# Fitting a nanobody to a bacterial cytidine deaminase

Arginine was the signature residue of this site, recurring five times in one helical stretch of the target, a bacterial cytidine deaminase. The binder was a nanobody. All structures and outcomes were computed, with each verdict resting on a predicted interface rather than an experiment.

Target sequence: MKERNRSADSMDDSIVELIRPARRARRNAVTPLTHHAVGAALEDDDGKVWIGCDIESRYPGHGITAERVALYSALASGARSFRRIAVVGTVGDGLPRPCGASLEALIEHAPNLQIILFNPGISEWASYQIRELLPSPDNISI

Starting nanobody: QVQLVESGGGLVQVGGSLRLSCVVSGSTSSTAEMGWYRQAPGKRREMVADINHFGWAKYAGSVKGRFTISRDNAKKTSYLQMNNVKPEDTGVYYCRLDDDEDYWGQGTQVTVSS

A model of the two together, with the target as the first chain:
Amino acid sequence: MKERNRSADSMDDSIVELIRPARRARRNAVTPLTHHAVGAALEDDDGKVWIGCDIESRYPGHGITAERVALYSALASGARSFRRIAVVGTVGDGLPRPCGASLEALIEHAPNLQIILFNPGISEWASYQIRELLPSPDNISI
Amino acid sequence: QVQLVESGGGLVQVGGSLRLSCVVSGSTSSTAEMGWYRQAPGKRREMVADINHFGWAKYAGSVKGRFTISRDNAKKTSYLQMNNVKPEDTGVYYCRLDDDEDYWGQGTQVTVSS
């Protein structure tokens, strides 16, 4: 919705600082099939940042999204509490919304996560609580 | 101080070809992504092509098969080869560098005429 998308000029310093590592991670995305590169930066409650980028596979089910790379590397290193994730990409006509599988993984480990979406190609961003992006019981509200 | 300088714009006939160049100066990351965007009068700026540091290119659907982006990392230069141009390709073409910040050139006009 256009009222949620904001100009990049309106980002405060705290949001910019989380977007920066996500943006750097995006550059390493392995997306030979779609060429849609996404990067993610997941901040734990201690302020430590865990990065990830899209990794595609020709074998169905073997690829992994930026968000899950960041989450699973954080979990594997012992992090358990998370407050924000930045997701950066030049996806189509809008912001790089996480897919359902990524949202399910994120909410399982971070039920109150703030999700920051940024598309540098259109210089727009938005912020959501994770519950706003998940399907409702009737599956038509978010 | 990072600067981007486009060249190669101008008038081209429908079906013709044009090559744009963008030279980057200043301190930049070797992993920076390079791109070309365009803006027609009264429209939003839109992505035309991006190329990452691995050399993988992405194109807008409207130019795929007609335009080719390339980069020369030693010269810090990106190129946009525009073939078989159409009237809808008319606009100001901006070079973009996606580093820790966005850097943009001043733009070069491309006008496609019949």
């Amino acid at each position: 919705m256009k009222e949620r998308n904001r100009s990049a000029d309106s980002m405060d310093d705290s949001i910019v600082e989380l977007i920066r590592p996500a943006r750097r991670a995006r550059r390493n995305a392995v997306t030979p099939l779609t060429h849609h590169a996404v990067g993610a930066a997941l901040e734990d409650d201690d302020g430590k940042v865990w990065i990830g980028c899209d990794i595609e596979s020709r074998y169905p089910g073997h690829g992994i999204t930026a968000e899950r790379v960041a989450l699973y590397s954080a979990l594997a290193s012992g992090a358990r509490s998370f407050r924000r994730i930045a997701v950066v990409g030049t996806v189509g006509d809008g912001l790089p919304r996480p897919c359902g599988a990524s949202l399910e993984a994120l909410i399982e480990h971070a039920p109150n996560l703030q999700i920051i979406l940024f598309n540098p190609g259109i210089s727009e961003w938005a912020s959501y609580q994770i519950r706003e992006l998940l399907p409702s019981p009737d599956n038509i509200s978010i | 101080q990072v600067q981007l300088v486009e060249s190669g714009g101008g008038l081209v006939q429908v079906g013709g070809s044009l090559r744009l160049s963008c030279v980057v100066s200043g301190s930049t990351s070797s992993t920076a992504e390079m791109g070309w965007y365009r803006q027609a009068p009264g429209k939003r700026r839109e992505m035309v092509a991006d190329i990452n540091h691995f050399g993988w290119a992405k194109y807008a659907g409207s130019v795929k098969g007609r335009f080719t982006i390339s980069r020369d990392n030693a010269k810090k230069t990106s190129y946009l080869q525009m073939n078989n141009v159409k009237p809808e390709d008319t606009g100001v073409y901006y070079c973009r560098l996606d580093d820790d910040e966005d850097y943009w050139g001043q733009g070069t006009q491309v006008t496609v005429s019949s």

Numbering runs sequentially along each chain, without an antibody scheme. Residues belong to the binder unless assigned to the target. Each step made several replacements in the best design so far, called the incumbent, and was compared with it.

## Step 1

p.Ala57Gln/p.Asp99Gln/p.Asp102Ile came out far behind in the prediction. In CDR3, Asp99 had formed a salt bridge with target Arg27, and Asp102 with target Arg23. Ala57 in CDR2 had only grazed target His35. The variant had no reliable pose, so the cost of removing two negative charges beside the arginines could only be suspected.

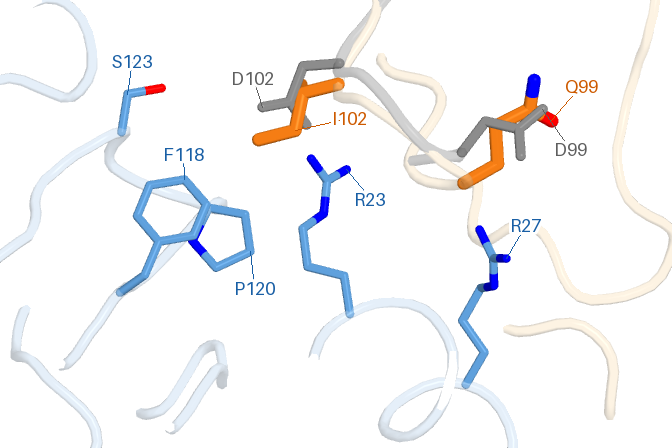
The sites of p.Asp99Gln/p.Asp102Ile near target Arg23 and Arg27, with old side chains gray, new ones orange and target residues blue. In every panel, a dashed line is a polar contact in that particular model; the description keeps to bonds found in a majority of the models.

## Step 2

p.Thr31Asp/p.Lys58Arg was strongly favored by the calculation and became the incumbent. In CDR1, Thr31 had hydrogen-bonded to target Arg27, whereas Asp31 made both a salt bridge and a backbone hydrogen bond with it. In CDR2, Lys58 had rested against target His35 and His36. Arg58 packed on target His35 and Ala37 and hydrogen-bonded to the backbone of target Ala29.

An arginine's broad guanidinium group offers more hydrogen bond donors than a lysine's amine, which may have offset the positive charge of target Arg26 nearby. Asp99 gave up its salt bridge to target Arg27. Either replacement, or both, could have supplied the gain.

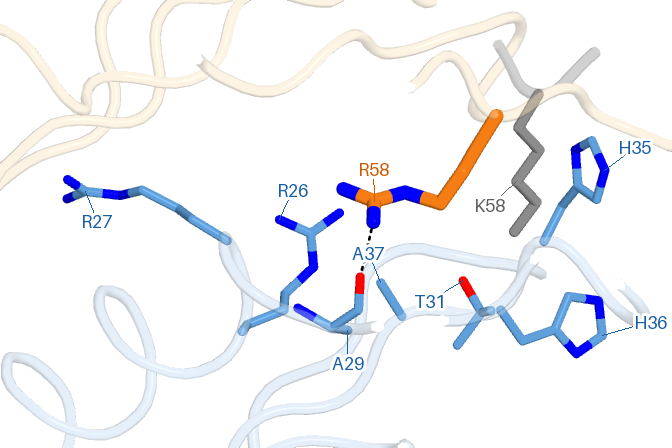
p.Lys58Arg beside target Arg26, Ala29, His35 and Ala37.

## Step 3

p.Ser29Glu/p.Arg96Ile was markedly inferior by the score. Arg96 in CDR3 had packed on target Pro120 while lying near the like charges of target Arg23 and Arg26. The shorter Ile96 held no steady contact, and Asp98 stopped packing on target Arg23. In CDR1, Glu29 merely brushed target Arg24, where serine had made no lasting contact. Relief from repulsion apparently did not repay the lost packing.

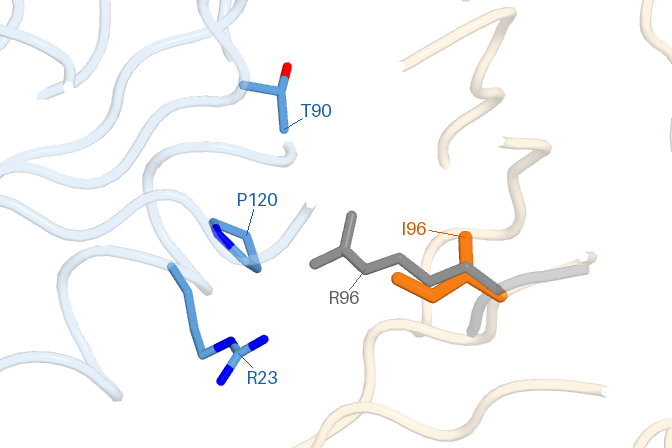
p.Arg96Ile near target Arg23, Thr90 and Pro120.

## Step 4

p.Phe54Leu/p.Asp98Asn was predicted to bind much more weakly. Asp98 in CDR3 had formed salt bridges with target Arg23, Arg26 and Arg27. Asparagine, similar in shape but neutral, kept the packing on target Arg23 and the backbone hydrogen bond to target Arg27, but none of the bridges. Leu54 in CDR2 lost only a faint touch on target Asn28, making the missing charge the likelier cause.

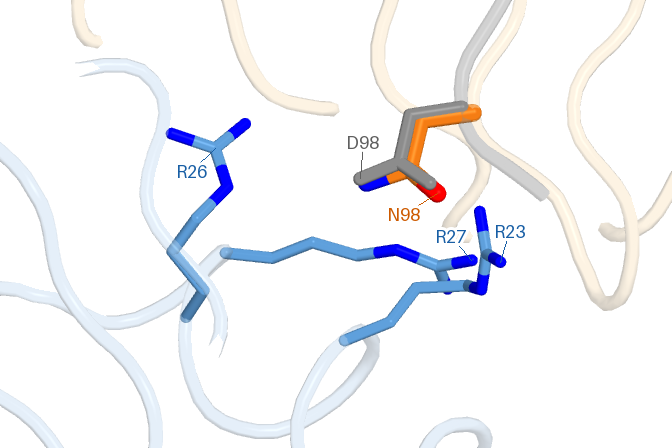
p.Asp98Asn among target Arg23, Arg26 and Arg27.

## Step 5

For p.Arg96Asn/p.Asp98His, the predicted effect was strongly negative. Asn96 lost the packing on target Pro120. His98 now touched that proline and kept the backbone hydrogen bond to target Arg27, but formed no salt bridges. A largely neutral ring seemed a poor substitute for a carboxylate among arginines.

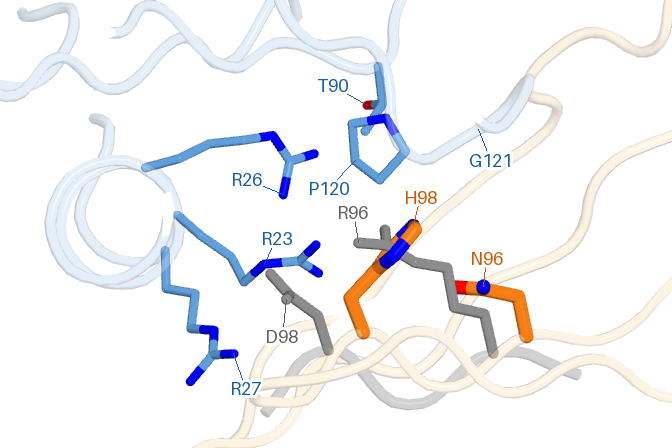
p.Arg96Asn/p.Asp98His near target Arg23, Arg26, Arg27 and Pro120.

## Step 6

The calculation heavily disfavored p.Asn52Ser/p.Tyr59Phe/p.Asp99Glu. In CDR2, Asn52 had hydrogen-bonded to the backbone of target Arg27, and Tyr59 had made a backbone hydrogen bond with target His35. Neither successor kept a steady contact. Glu99 shifted its backbone hydrogen bond from target Arg27 to Arg23, and Asp50 lost its salt bridge to target Arg26. With charge conserved, disturbed geometry was a plausible explanation.

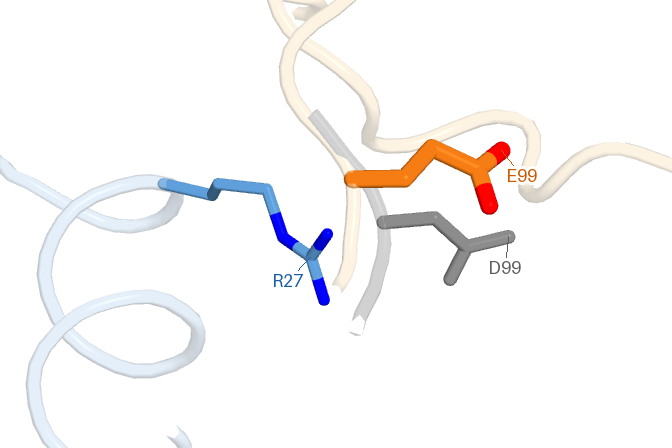
p.Asp99Glu beside target Arg27.

## Step 7

p.Phe54Asn/p.Arg58Phe/p.Asp100Glu fell far behind in the prediction. Phe58 packed on target His35 and His36, as the original lysine had, but its ring could not donate the hydrogen bond to target Ala29. Glu100 in CDR3 preserved the salt bridge with target Arg24, though its packing moved there from target Arg20. Asn54 made no steady contact. Framework Arg44 also lost its bridge to target Glu124, suggesting that the disturbance had spread.

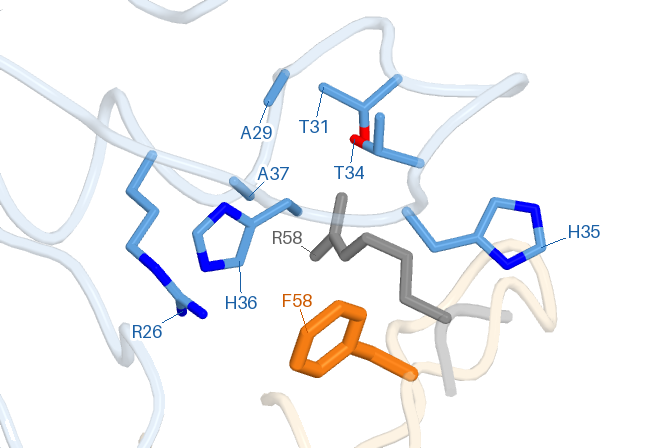
p.Arg58Phe near target Ala29, His35, His36 and Ala37.

## Step 8

p.Asn52Ala/p.Tyr59Arg/p.Asp99Gly proved far inferior by the score. Asn52 and Asp99 had hydrogen-bonded with target Arg27, and Tyr59 with target His35. The variant shed an amide and an acid while adding positive charge, but its pose was too uncertain to show which mattered.

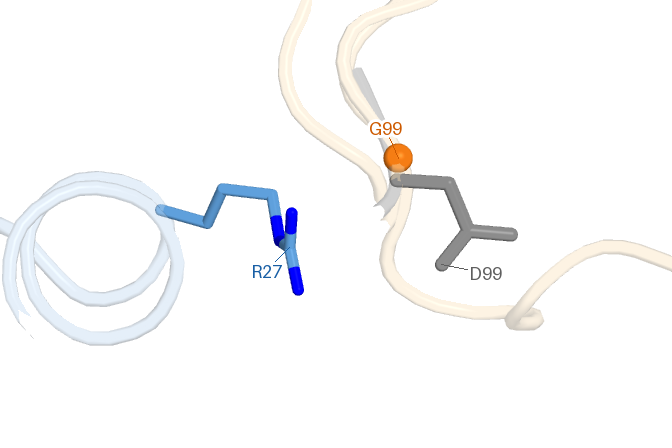
The site of p.Asp99Gly beside target Arg27.

## Step 9

Much weaker binding was predicted for p.Glu33Tyr/p.Phe54Met/p.Asp102Ser. Glu33 in CDR1 had formed a salt bridge with target Arg26 and packed on target Arg27. Asp102 had paired with target Arg23, while Phe54 had been marginal. No dependable pose emerged, possibly because neither tyrosine nor serine could balance an arginine's charge.

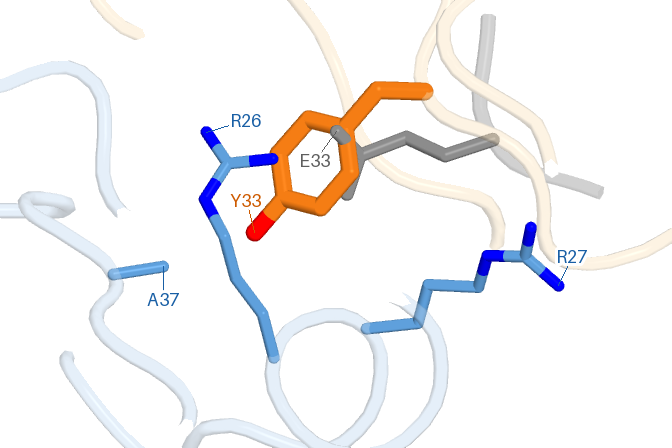
The site of p.Glu33Tyr near target Arg26, Arg27 and Ala37.

## Step 10

p.Asp50Thr/p.His53Tyr/p.Asp98Glu was strongly disfavored by the calculation, and its placement was uncertain. In CDR2, Asp50 had formed a salt bridge with target Arg26, and His53 had skimmed target Asn28. Glu98 retained the charge that had engaged the target's arginines, but on a longer side chain. Either that extra length or the missing acid at position 50 might have been responsible.

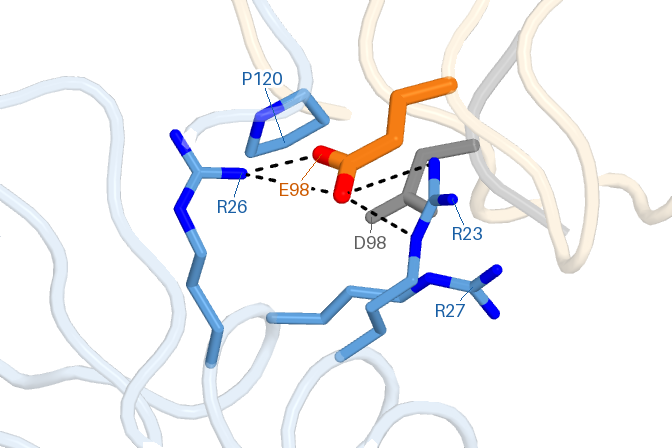
The site of p.Asp98Glu among target Arg23, Arg26 and Arg27.

## Step 11

p.Asp31Lys/p.Asn52Leu/p.Asp100Gly had a large negative predicted effect and yielded no trustworthy pose. Asp31 and Asn52 had both bonded to target Arg27, and Asp100 had paired with target Arg24. Reversing one charge, deleting another and removing a polar amide probably left these arginines poorly matched.

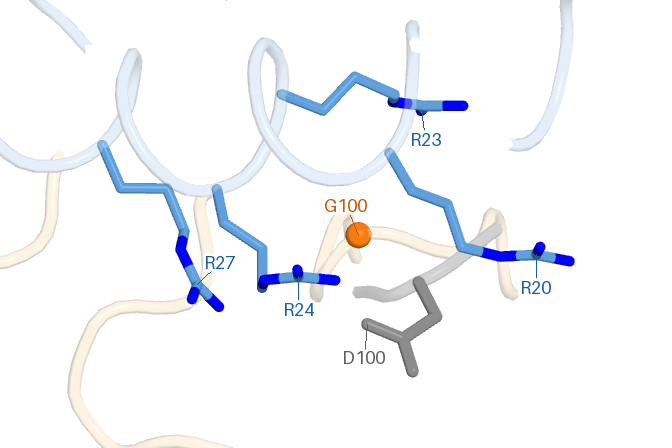
The site of p.Asp100Gly near target Arg20, Arg23, Arg24 and Arg27.

## Step 12

p.Ala32Tyr/p.Asp102Met came out about level in the prediction, and the incumbent stayed. Tyr32 in CDR1 only grazed target Arg27, as alanine had. Met102 exchanged the salt bridge with target Arg23 for packing on target Arg23, Phe118 and Pro120, while Asp99 and Asp100 gained backbone hydrogen bonds. The flexible, nonpolar methionine may have compensated for the lost bridge, so an acid at position 102 did not appear essential.

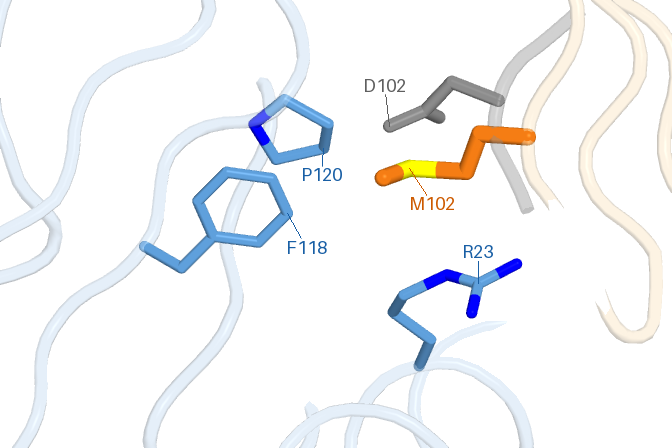
p.Asp102Met near target Arg23, Phe118 and Pro120.

## Step 13

p.Glu33Tyr/p.Asp98Arg/p.Asp99Trp was predicted to bind far more weakly. Glu33 and Asp98 had shared target Arg26, Asp98 had also bridged to target Arg23 and Arg27, and Asp99 had made a backbone hydrogen bond with target Arg27. No credible pose was found. Removing three acids and directing an arginine toward the target's own arginines would be expected to turn attraction into repulsion.

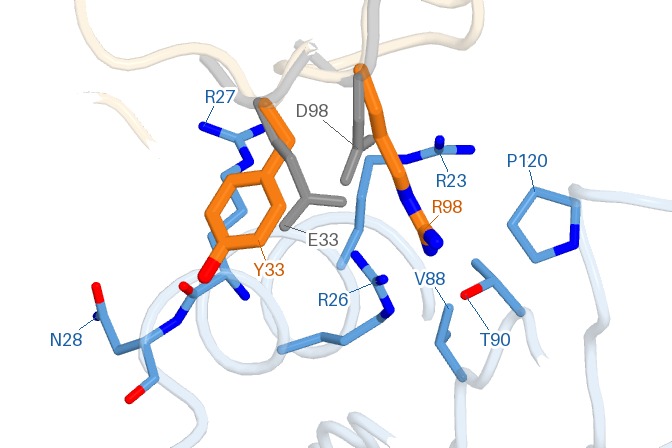
p.Glu33Tyr/p.Asp98Arg laid onto the incumbent's pose, near target Arg23, Arg26 and Arg27.

## Step 14

p.Ala32Asn/p.Phe54Arg/p.Trp56Tyr came out ahead in the prediction and became the incumbent. Asn32 still only grazed target Arg27, and Arg54 lost the faint touch on target Asn28. In CDR2, Trp56 had brushed target Asn28 and Ala29, whereas Tyr56 lay lightly along the target loop from Ala29 to Pro32.

Arg58 gained a hydrogen bond to the backbone of target Arg26. The smaller ring at position 56 may have let CDR2 settle, but the contacts did not clearly explain the gain or single out one replacement.

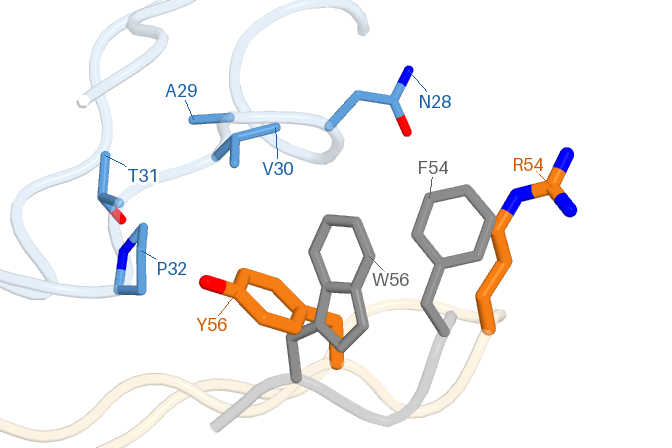
p.Phe54Arg/p.Trp56Tyr beside the target segment from Asn28 to Pro32.

## Step 15

By the score, p.Tyr56Ser/p.Arg58Leu was greatly inferior to the new incumbent. Arg58 had hydrogen-bonded to the backbone of target Arg26, Arg27 and Ala29 and packed on target His35 and Ala37. Leu58 kept only the packing on target His35, and Ser56 lost touch with the loop. Arg54 gained a hydrogen bond to target Asn28, which evidently did not compensate.

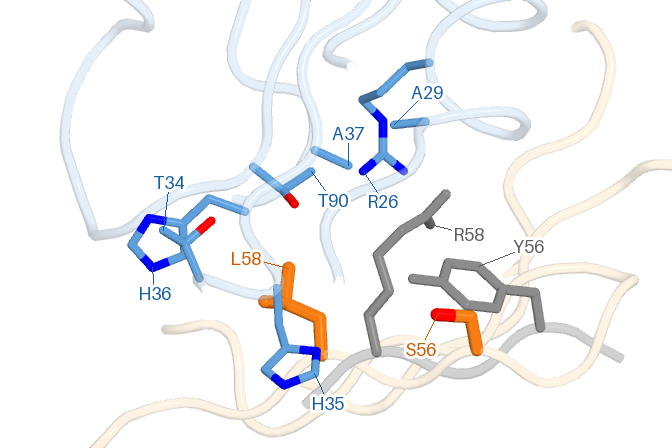
p.Tyr56Ser/p.Arg58Leu near target Arg26, Ala29, His35 and Ala37.

## Step 16

The predicted effect of p.Arg58Gly/p.Asp99Ala/p.Glu101Tyr was sharply negative. Gly58, lacking a side chain, scarcely reached target His35, and both Tyr59 and framework Lys64 lost their hold on that histidine. Ala99 lost the backbone hydrogen bond to target Arg27. Position 101 in CDR3 stayed peripheral, with tyrosine brushing target Arg20 and Arg23. The loss of Arg58 as an anchor was a likely contributor.

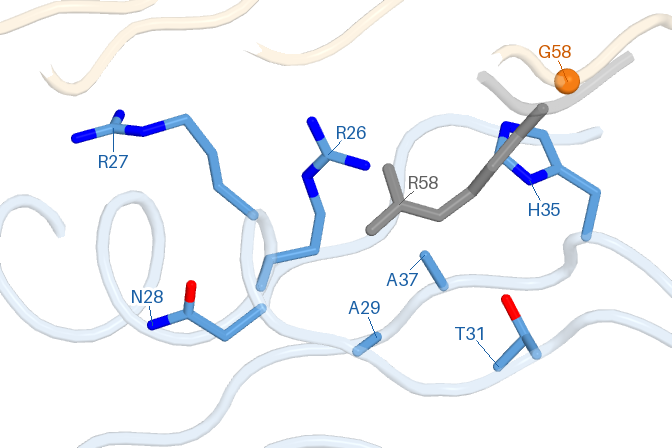
p.Arg58Gly near target Arg26, Arg27, Ala29 and His35.

## Step 17

p.Tyr56Phe/p.Arg58Gly/p.Asp99Lys was heavily disfavored by the calculation. It removed a hydroxyl beside the target loop, deleted the side chain that had bonded to the target's backbone, and reversed a charge next to target Arg27. Without a reliable pose, their effects could not be separated.

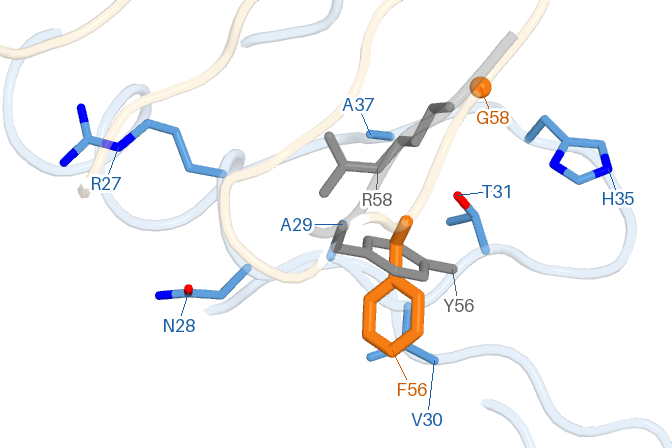
The sites of p.Tyr56Phe/p.Arg58Gly near target Ala29, Val30, His35 and Ala37.

## What the predictions favored

The best design was that of step 14, carrying p.Thr31Asp/p.Ala32Asn/p.Phe54Arg/p.Trp56Tyr/p.Lys58Arg. It came out far ahead of the start in the prediction, with a confidently modelled interface.

Final nanobody: QVQLVESGGGLVQVGGSLRLSCVVSGSTSSDNEMGWYRQAPGKRREMVADINHRGYARYAGSVKGRFTISRDNAKKTSYLQMNNVKPEDTGVYYCRLDDDEDYWGQGTQVTVSS

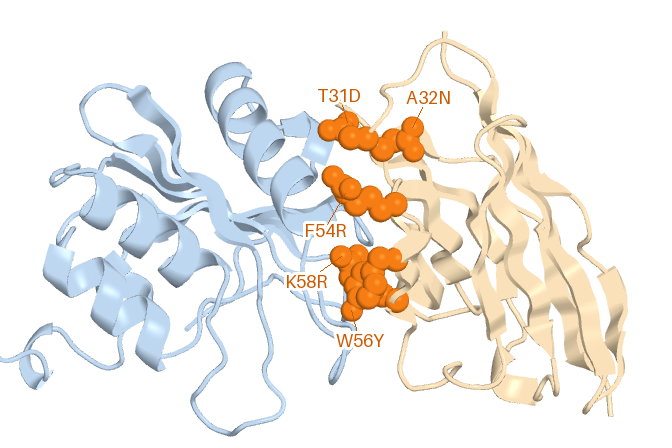
The final complex, with the target pale blue, the binder pale orange and side chains that differ from the start as orange spheres.

The predictions favored acids facing the target's arginine-rich helix. Asp98 was central, pairing with target Arg23, Arg26 and Arg27. Asp31 also met target Arg27, Glu33 and Asp50 met target Arg26, and Asp100 met target Arg24. Position 102 accepted either an acid for target Arg23 or, in one variant, a methionine that also reached target Phe118 and Pro120.

Around these charges, the calculation preferred long or polar side chains: Arg58 bonding to the target's backbone and packing on its His35, Asn52 bonding to target Arg27, and Arg96 packing on target Pro120. Tyr59 and Asp99 contributed backbone hydrogen bonds. Framework Tyr37, Arg44, Arg45 and Trp104, never varied, covered the target from Gly121 to Glu124. Positions 32 and 54 made little contact and appeared more permissive.

Although no replacement was tested alone, the predictions argued against neutralizing or reversing the central acids, assuming that glutamate could stand in for aspartate, or removing Arg58 and Arg96 merely because they lay near like charges.